# A nanobody against ribosomal protein uL22

The target was the large ribosomal subunit protein uL22.

Target sequence: MTARIDDTAAEENPRAVARARFVRVTPMKARRVVELIKGRSASEALAVLQFAPQAASGPVSKVLASAVANAENNLSLDPDTLWVHRAYVDEGPTLKRFRPRAQGRAYRIRKRTSHITVEVESRPKKVASKSKSQKGSAR

Starting nanobody, numbered sequentially: QVQLQESGGGLVQPGGSLRLSCAASGSISSDYLMGWYRQAPGKQREPVAISISAGLTLYAEPVKGRFTISRDNAQNKVYLQMNSLKPEDTAVYYCWLLERGGKEPSWGQGTQVTVSS

Predicted starting complex, target first:
Amino acid sequence: MTARIDDTAAEENPRAVARARFVRVTPMKARRVVELIKGRSASEALAVLQFAPQAASGPVSKVLASAVANAENNLSLDPDTLWVHRAYVDEGPTLKRFRPRAQGRAYRIRKRTSHITVEVESRPKKVASKSKSQKGSAR
Amino acid sequence: QVQLQESGGGLVQPGGSLRLSCAASGSISSDYLMGWYRQAPGKQREPVAISISAGLTLYAEPVKGRFTISRDNAQNKVYLQMNSLKPEDTAVYYCWLLERGGKEPSWGQGTQVTVSS
């Protein structure tokens, strides 16, 4: 007996998430890009990312597109209703690597990575429900 | 349905300045993003400057420090002050606008900027 999933819709709006781990971009650069998309619709965010010149824009755009695809493919959500609900960057492994002995020179470690997470949420418009398809009725 | 009108382009000598202006008209019903792109002969259209929100702007590297974008939300206008112009700034400059929730930006017709002796 499979429980009826309909009765478990206690959650407000449906959400889908995507992550990319070990992205070769520094967390600070990735966070600057992520700030550009917080609170925007998915389509607006994708457009803004096309115009952002930072190296992290490609990776962030891919994660956002994946979150949209997950929402569409797995939850049958309309991409036009999706909004960026959460977007954040965690520091991936690097940094703690010590340093050689003689630190007189600026030793640079280019292996910083980031973990990028984007979650989208469907916010239905409620305006044009298709519960009434017959005769447009009176104008 | 948004219409964009650029002005201020022209011919200028290297080191000179120009100020581009773009006015948006038509049915604009919500917050929007505005900015400038340019297309040099034989190249793809590239970003120049964008105003994302109050005080948040982005500039392409070749123009940082020389160009300044500003915006008049009351008149739905955006400006691009271009200083210290170089021959490589020669291009058609396009204004663009994306309304919140919109799928595709609106583009202006473009204004020619030519930097040459």
């Amino acid at each position: 007996m499979t429980a009826r999933i309909d009765d478990t819709a206690a959650e407000e709006n449906p959400r889908a998430v995507a992550r990319a781990r070990f992205v070769r971009v520094t967390p600070m650069k990735a966070r600057r890009v992520v700030e550009l998309i917080k609170g925007r619709s998915a389509s607006e965010a994708l457009a803004v990312l096309q115009f952002a010149p930072q190296a992290a824009s490609g990776p962030v755009s891919k994660v956002l597109a994946s979150a949209v695809a997950n929402a569409e493919n797995n939850l049958s959500l309309d991409p036009d209703t999706l909004w960026v609900h959460r977007a954040y960057v965690d520091e991936g492994p690097t940094l703690k690597r010590f340093r050689p002995r003689a630190q007189g020179r600026a030793y640079r470690i280019r292996k910083r990575t980031s973990h990028i997470t984007v979650e989208v949420e469907s916010r239905p418009k409620k305006v044009a429900s298709k519960s009434k398809s017959q005769k447009g009725s009176a104008r | 349905q948004v219409q964009l009108q650029e002005s201020g382009g022209g011919l200028v000598q290297p080191g000179g300045s120009l100020r581009l202006s773009c006015a948006a008209s038509g049915s604009i019903s919500s917050d929007y993003l505005m900015g400038w792109y340019r297309q040099a002969p034989g190249k793809q259209r590239e970003p120049v400057a964008i105003s994302i929100s109050a005080g948040l702007t982005l500039y392409a590297e070749p123009v940082k420090g020389r160009f300044t974008i500003s915006r008049d939300n009351a008149q739905n206008k955006v400006y691009l002050q271009m200083n210290s112009l170089k021959p490589e700034d020669t291009a058609v400059y396009y204004c663009w606008l994306l309304e919140r929730g919109g799928k595709e930006p609106s583009w202006g017709q473009g204004t020619q900027v030519t930097v040459s002796s």

Every structure and outcome described here was predicted by computer, and none was measured in a laboratory.

## The three CDR loops

The first mutant carried Arg100Tyr in the binder's CDR3, and the target was predicted to find it a looser partner. Tyrosine replaced a flexible, positive side chain with a neutral ring, but neither design had a reliable placement on the target, so contacts could not explain the loss. The starting nanobody remained the reference, the best design so far.

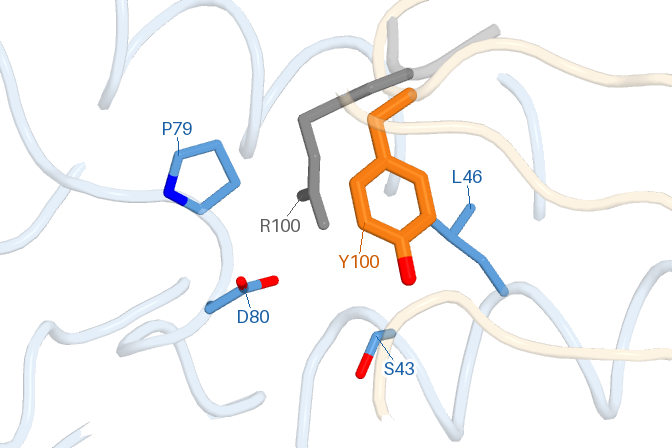
Arg100Tyr in superimposed designs near target Ser43, Leu46, Pro79 and Asp80, with the old side chain gray, the new one orange and target residues blue. The close-ups each come from a single predicted structure, whose polar contacts are dashed; the text follows the consensus of the predictions, so the two can differ.

The next mutant combined Leu33Arg in CDR1 with Leu58Phe in CDR2, and in the predictions it looked like a step backward. One leucine became charged and the other aromatic. With the binding arrangement still uncertain, neither mutation could be singled out, and both were dropped.

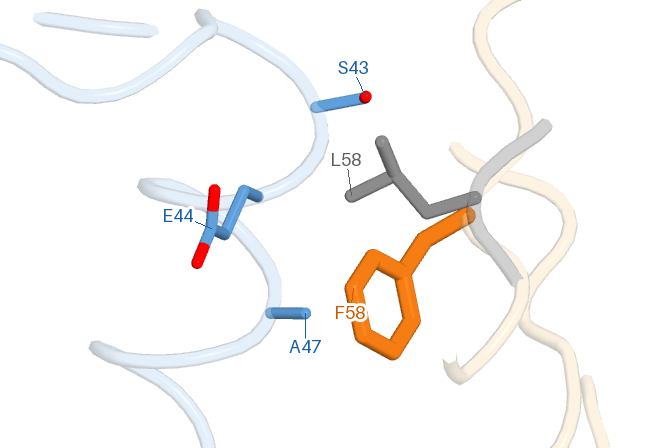
Leu58Phe in superimposed designs, with target Ser43, Glu44 and Ala47.

Leu33Gly, tried alone, behaved as a compromised binder in the model and was set aside. Glycine removes the side chain and loosens the backbone, either of which might have hurt, but there was no dependable structure to consult.

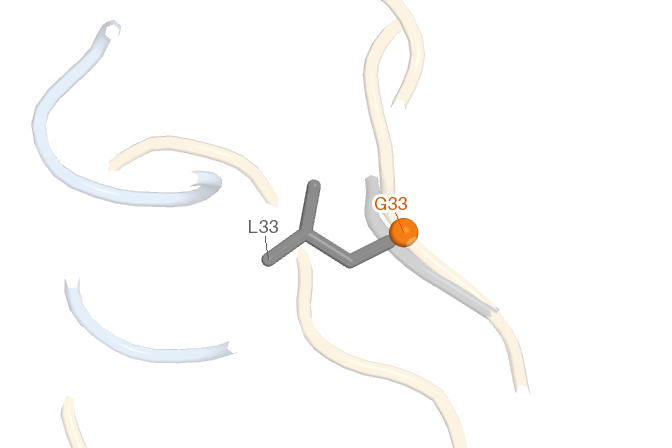
Leu33Gly in superimposed designs, with no target residue near enough to draw.

With Leu33Ile, the target was predicted to find an essentially unchanged partner. The placement stayed uncertain and leucine was retained. Taken with the glycine result, this suggested that position 33 preferred some hydrophobic bulk without being particular about its branching.

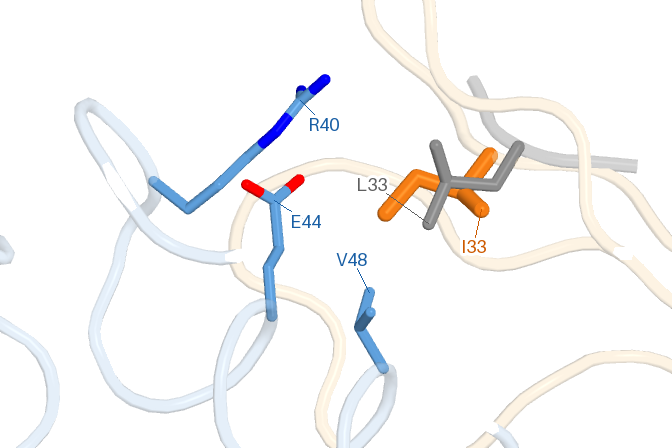
Leu33Ile, with target Arg40, Glu44 and Val48.

Lys103Gln, in CDR3, looked like a predicted setback and was not kept. It removed a positive charge while preserving a long polar side chain, but no trustworthy contacts were available to show why that mattered.

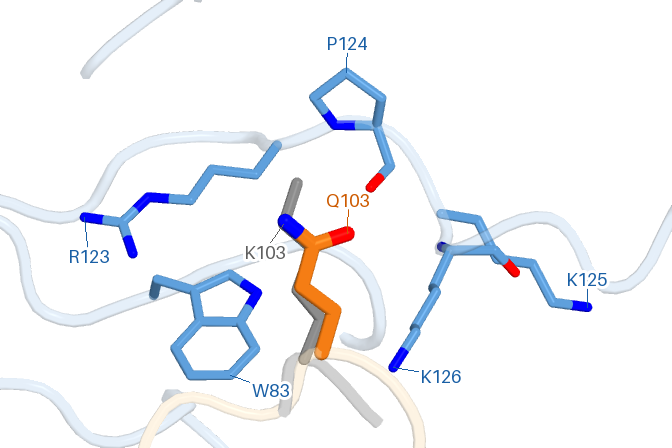
Lys103Gln in superimposed designs, with target Trp83, Arg123, Pro124, Lys125 and Lys126.

Ala54Val, in CDR2, behaved as a greatly improved binder in the model and became the reference. The nanobody now settled into a definite position, yet Val54 itself made no consistent contact with the target. Valine's branched side chain restricts the backbone and may have shaped the loop, although the contacts did not explain the gain.

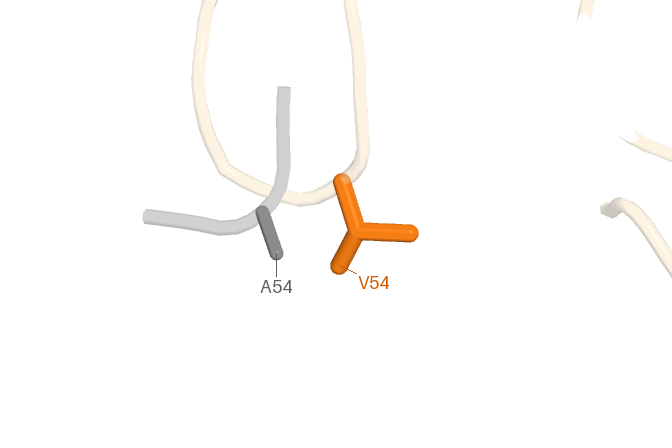
Ala54Val, with no target residue close enough to be shown.

## Around the target's Glu44 and Phe51

When Ile50Gly in CDR2 and Leu98Phe in CDR3 were introduced together, the target was predicted to find a far looser partner. In the reference, the binder's Ile50 rested against target Phe51, and its Leu98 against target Glu44, both on a helical stretch. The mutant lost its defined placement and was discarded. It had removed one hydrophobic side chain and enlarged another, and this comparison alone could not separate the effects.

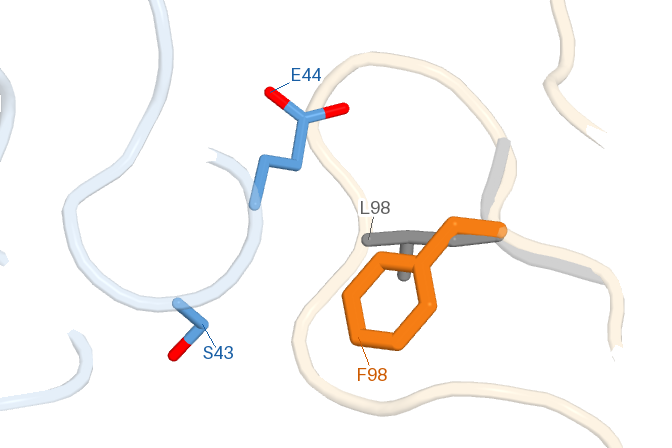
Leu98Phe in superimposed designs, with target Ser43 and Glu44.

The mutant pairing Leu58Gly in CDR2 with Gly102Ser in CDR3 looked like a large step backward in the predictions. The binder's Leu58 had lain against target Phe51, while its Gly102 had only grazed target Ser41. Afterward, the nanobody could not be placed with confidence. Uncovering the phenylalanine ring was one plausible cause and stiffening CDR3 another. Neither mutation was kept.

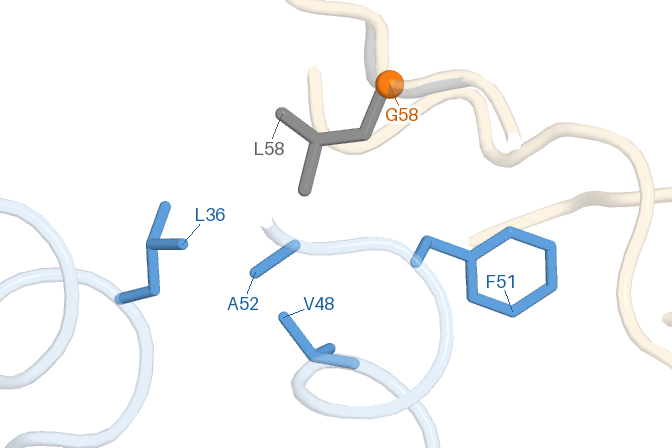
Leu58Gly in superimposed designs, with target Leu36, Val48, Phe51 and Ala52.

Leu98Phe on its own behaved as an improved binder in the model and was carried forward alongside Val54. Where leucine had touched only target Glu44, phenylalanine spread across Ser43, Glu44 and Ala47, and the binder's Leu58 also gained contact with target Leu36. The broad ring probably covered the helix surface more completely.

This result also clarified the earlier pairing with Ile50Gly. Since Phe98 helped by itself, that loss pointed to the glycine, most likely because it stripped hydrophobic cover from target Phe51.

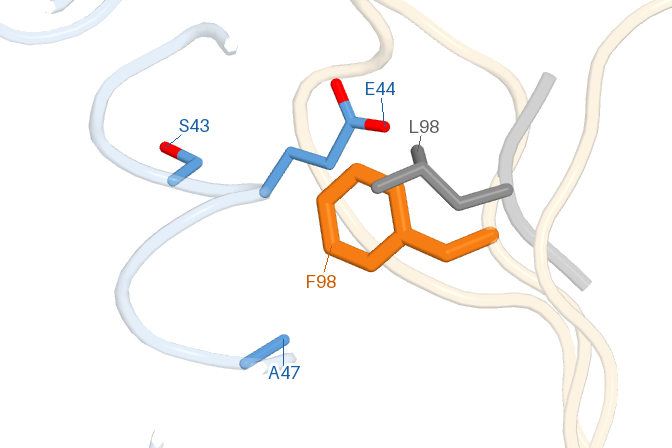
Leu98Phe, with target Ser43, Glu44 and Ala47.

With Phe98Tyr, the target was predicted to find a much looser partner. The ring's contacts with target Ser43, Glu44 and Ala47 gave way to an uncertain placement, so phenylalanine stayed. Tyrosine adds only a hydroxyl, but that group needs room and, if buried, a hydrogen-bond partner. A site that accepted leucine and preferred phenylalanine may have lacked either.

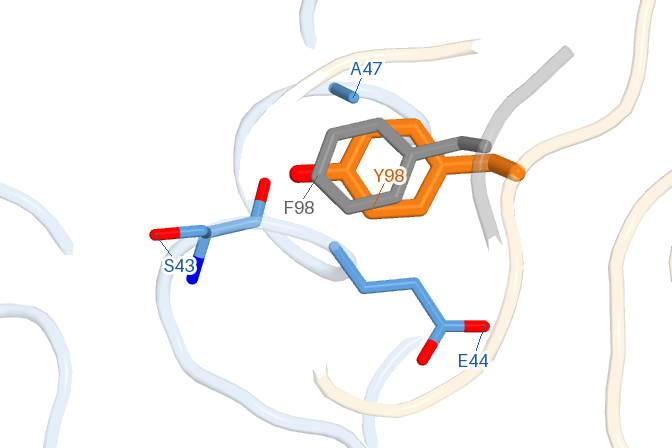
Phe98Tyr, with target Ser43, Glu44 and Ala47.

Gly101Ile, in CDR3, looked like a severe predicted setback and was rejected. The binder's glycine had lightly brushed target Ser41, Glu44 and Trp83, whereas the isoleucine mutant had no dependable position. Light contact need not mean spare room: the loop may have passed too close for a branched side chain, or needed a backbone shape that glycine adopts easily.

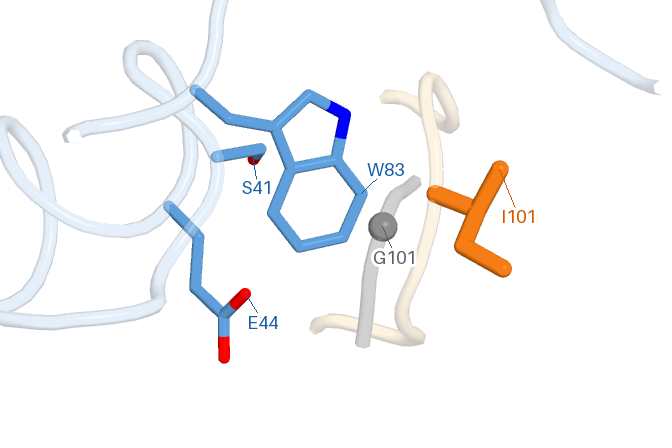
Gly101Ile in superimposed designs, with target Ser41, Glu44 and Trp83.

## CDR3 near the target's Asp80 and Ala47

Lys103Gln, retried on the reference containing Val54 and Phe98, behaved as an equivalent binder in the model. Both lysine and glutamine leaned against target Asp80, suggesting that this contact did not depend on opposite charges. Lysine was retained. The same mutation had fared worse in the starting design, a reminder that an outcome depends on the surrounding sequence.

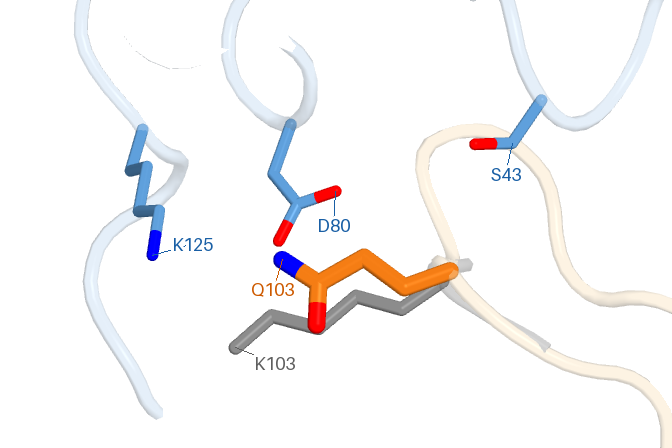
Lys103Gln, with target Ser43, Asp80 and Lys125.

With Trp96Leu in CDR3, the target was predicted to find a far looser partner. The binder's tryptophan had pressed against target Ala47 and Phe51, but leucine lost Ala47 and only skimmed Phe51. Hydrophobic character alone was apparently insufficient, and the reach of the large, flat indole ring seemed to matter. Trp96 stayed.

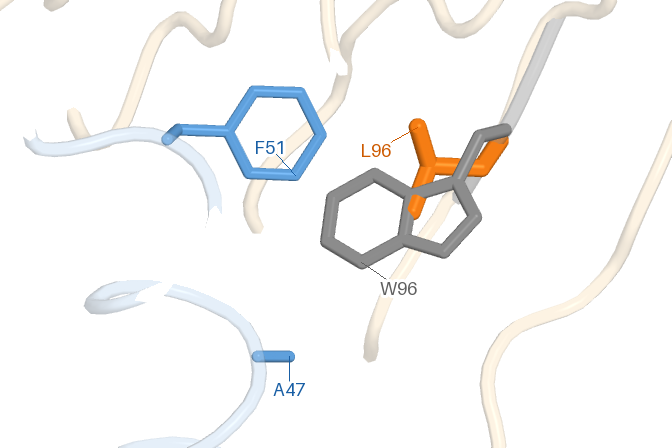
Trp96Leu, with target Ala47 and Phe51.

## The target's Arg40 and Trp83, and the binder's CDR1

The mutant combining Ser53Thr in CDR2 with Arg100His in CDR3 looked like a predicted improvement and became the reference. Position 53 had no consistent target contact before or after. The binder's Arg100 had hydrogen-bonded to the backbone of target Gly39, but had also sat near the similarly charged target Arg40. His100 instead hydrogen-bonded to target Glu44 and rested on Trp83. Elsewhere, the binder's Lys103 came close to target Lys125, a potentially unfavorable pairing of positive charges.

Histidine, compact and usually neutral, plausibly eased repulsion while supplying a hydrogen bond, but Thr53 arrived with it, so neither could take the credit alone. Arg100Tyr had also introduced a neutral ring and had fared worse in the starting design, so those properties were no guarantee.

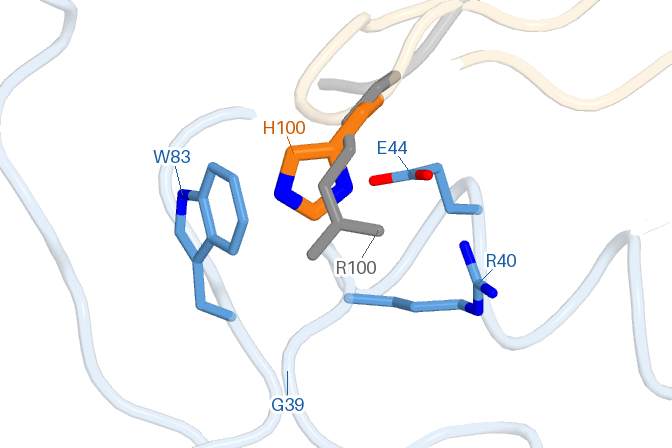
Arg100His, with target Gly39, Arg40, Glu44 and Trp83.

Ser30Thr, in CDR1, behaved as an equivalent binder in the model and was not adopted. Neither residue engaged the target consistently, so the added methyl group probably had little to act on.

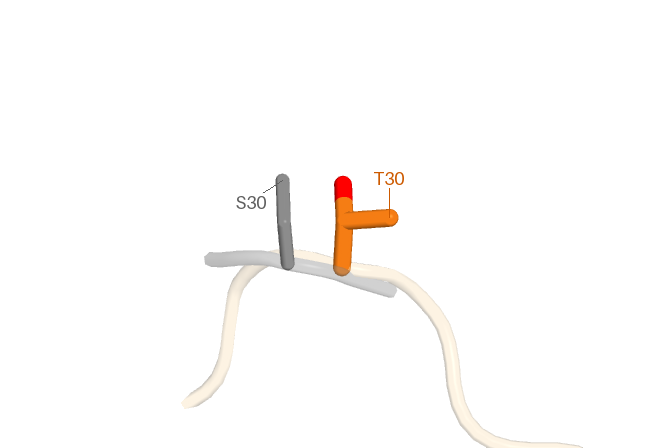
Ser30Thr, with no target residue within drawing range.

## What uL22 wants from a binder

The best design carried Ser53Thr, Ala54Val, Leu98Phe and Arg100His. It was predicted to bind far better than the starting nanobody, although confidence in its interface was only moderate.

Final sequence: QVQLQESGGGLVQPGGSLRLSCAASGSISSDYLMGWYRQAPGKQREPVAISITVGLTLYAEPVKGRFTISRDNAQNKVYLQMNSLKPEDTAVYYCWLFEHGGKEPSWGQGTQVTVSS

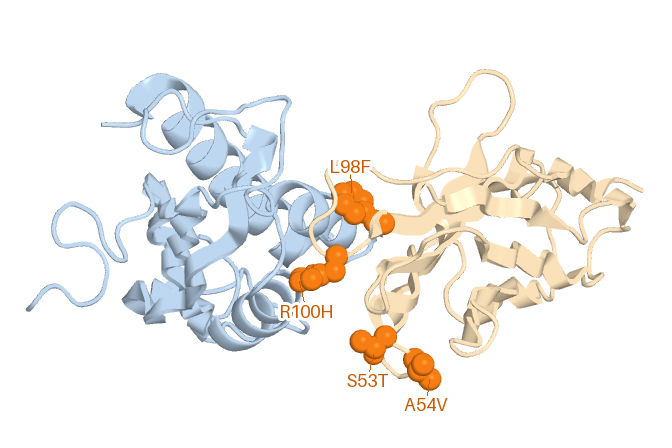
The whole final complex, with the target pale blue, the binder pale orange and the side chains that differ from the start as orange spheres.

The predictions favored broad hydrophobic cover of the target's helical surface from Ser43 to Phe51. Target Phe51 was met by the binder's Ile50 and Leu58, together with the untested framework residues Pro47 and Tyr37, the latter also hydrogen-bonding to target Gln50. Binder position 96 called for a large ring against target Ala47, and position 98 for phenylalanine across Ser43, Glu44 and Ala47. Leucine at position 33 touched target Val48, and isoleucine had been an equal substitute in the starting design.

Target Glu44 provided a polar anchor, hydrogen-bonding to the binder's His100 and the backbone of its Gly101, while His100 also lay against target Trp83. Away from direct contact, the predictions strongly favored valine over alanine at binder position 54.

They disfavored shrinking Ile50 or Trp96, adding a hydroxyl to Phe98, putting bulk at Gly101, and combining Leu58Gly with Gly102Ser. Positive binder side chains near target Arg40 or Lys125 also deserved caution, although no mutant isolated the cost of that repulsion.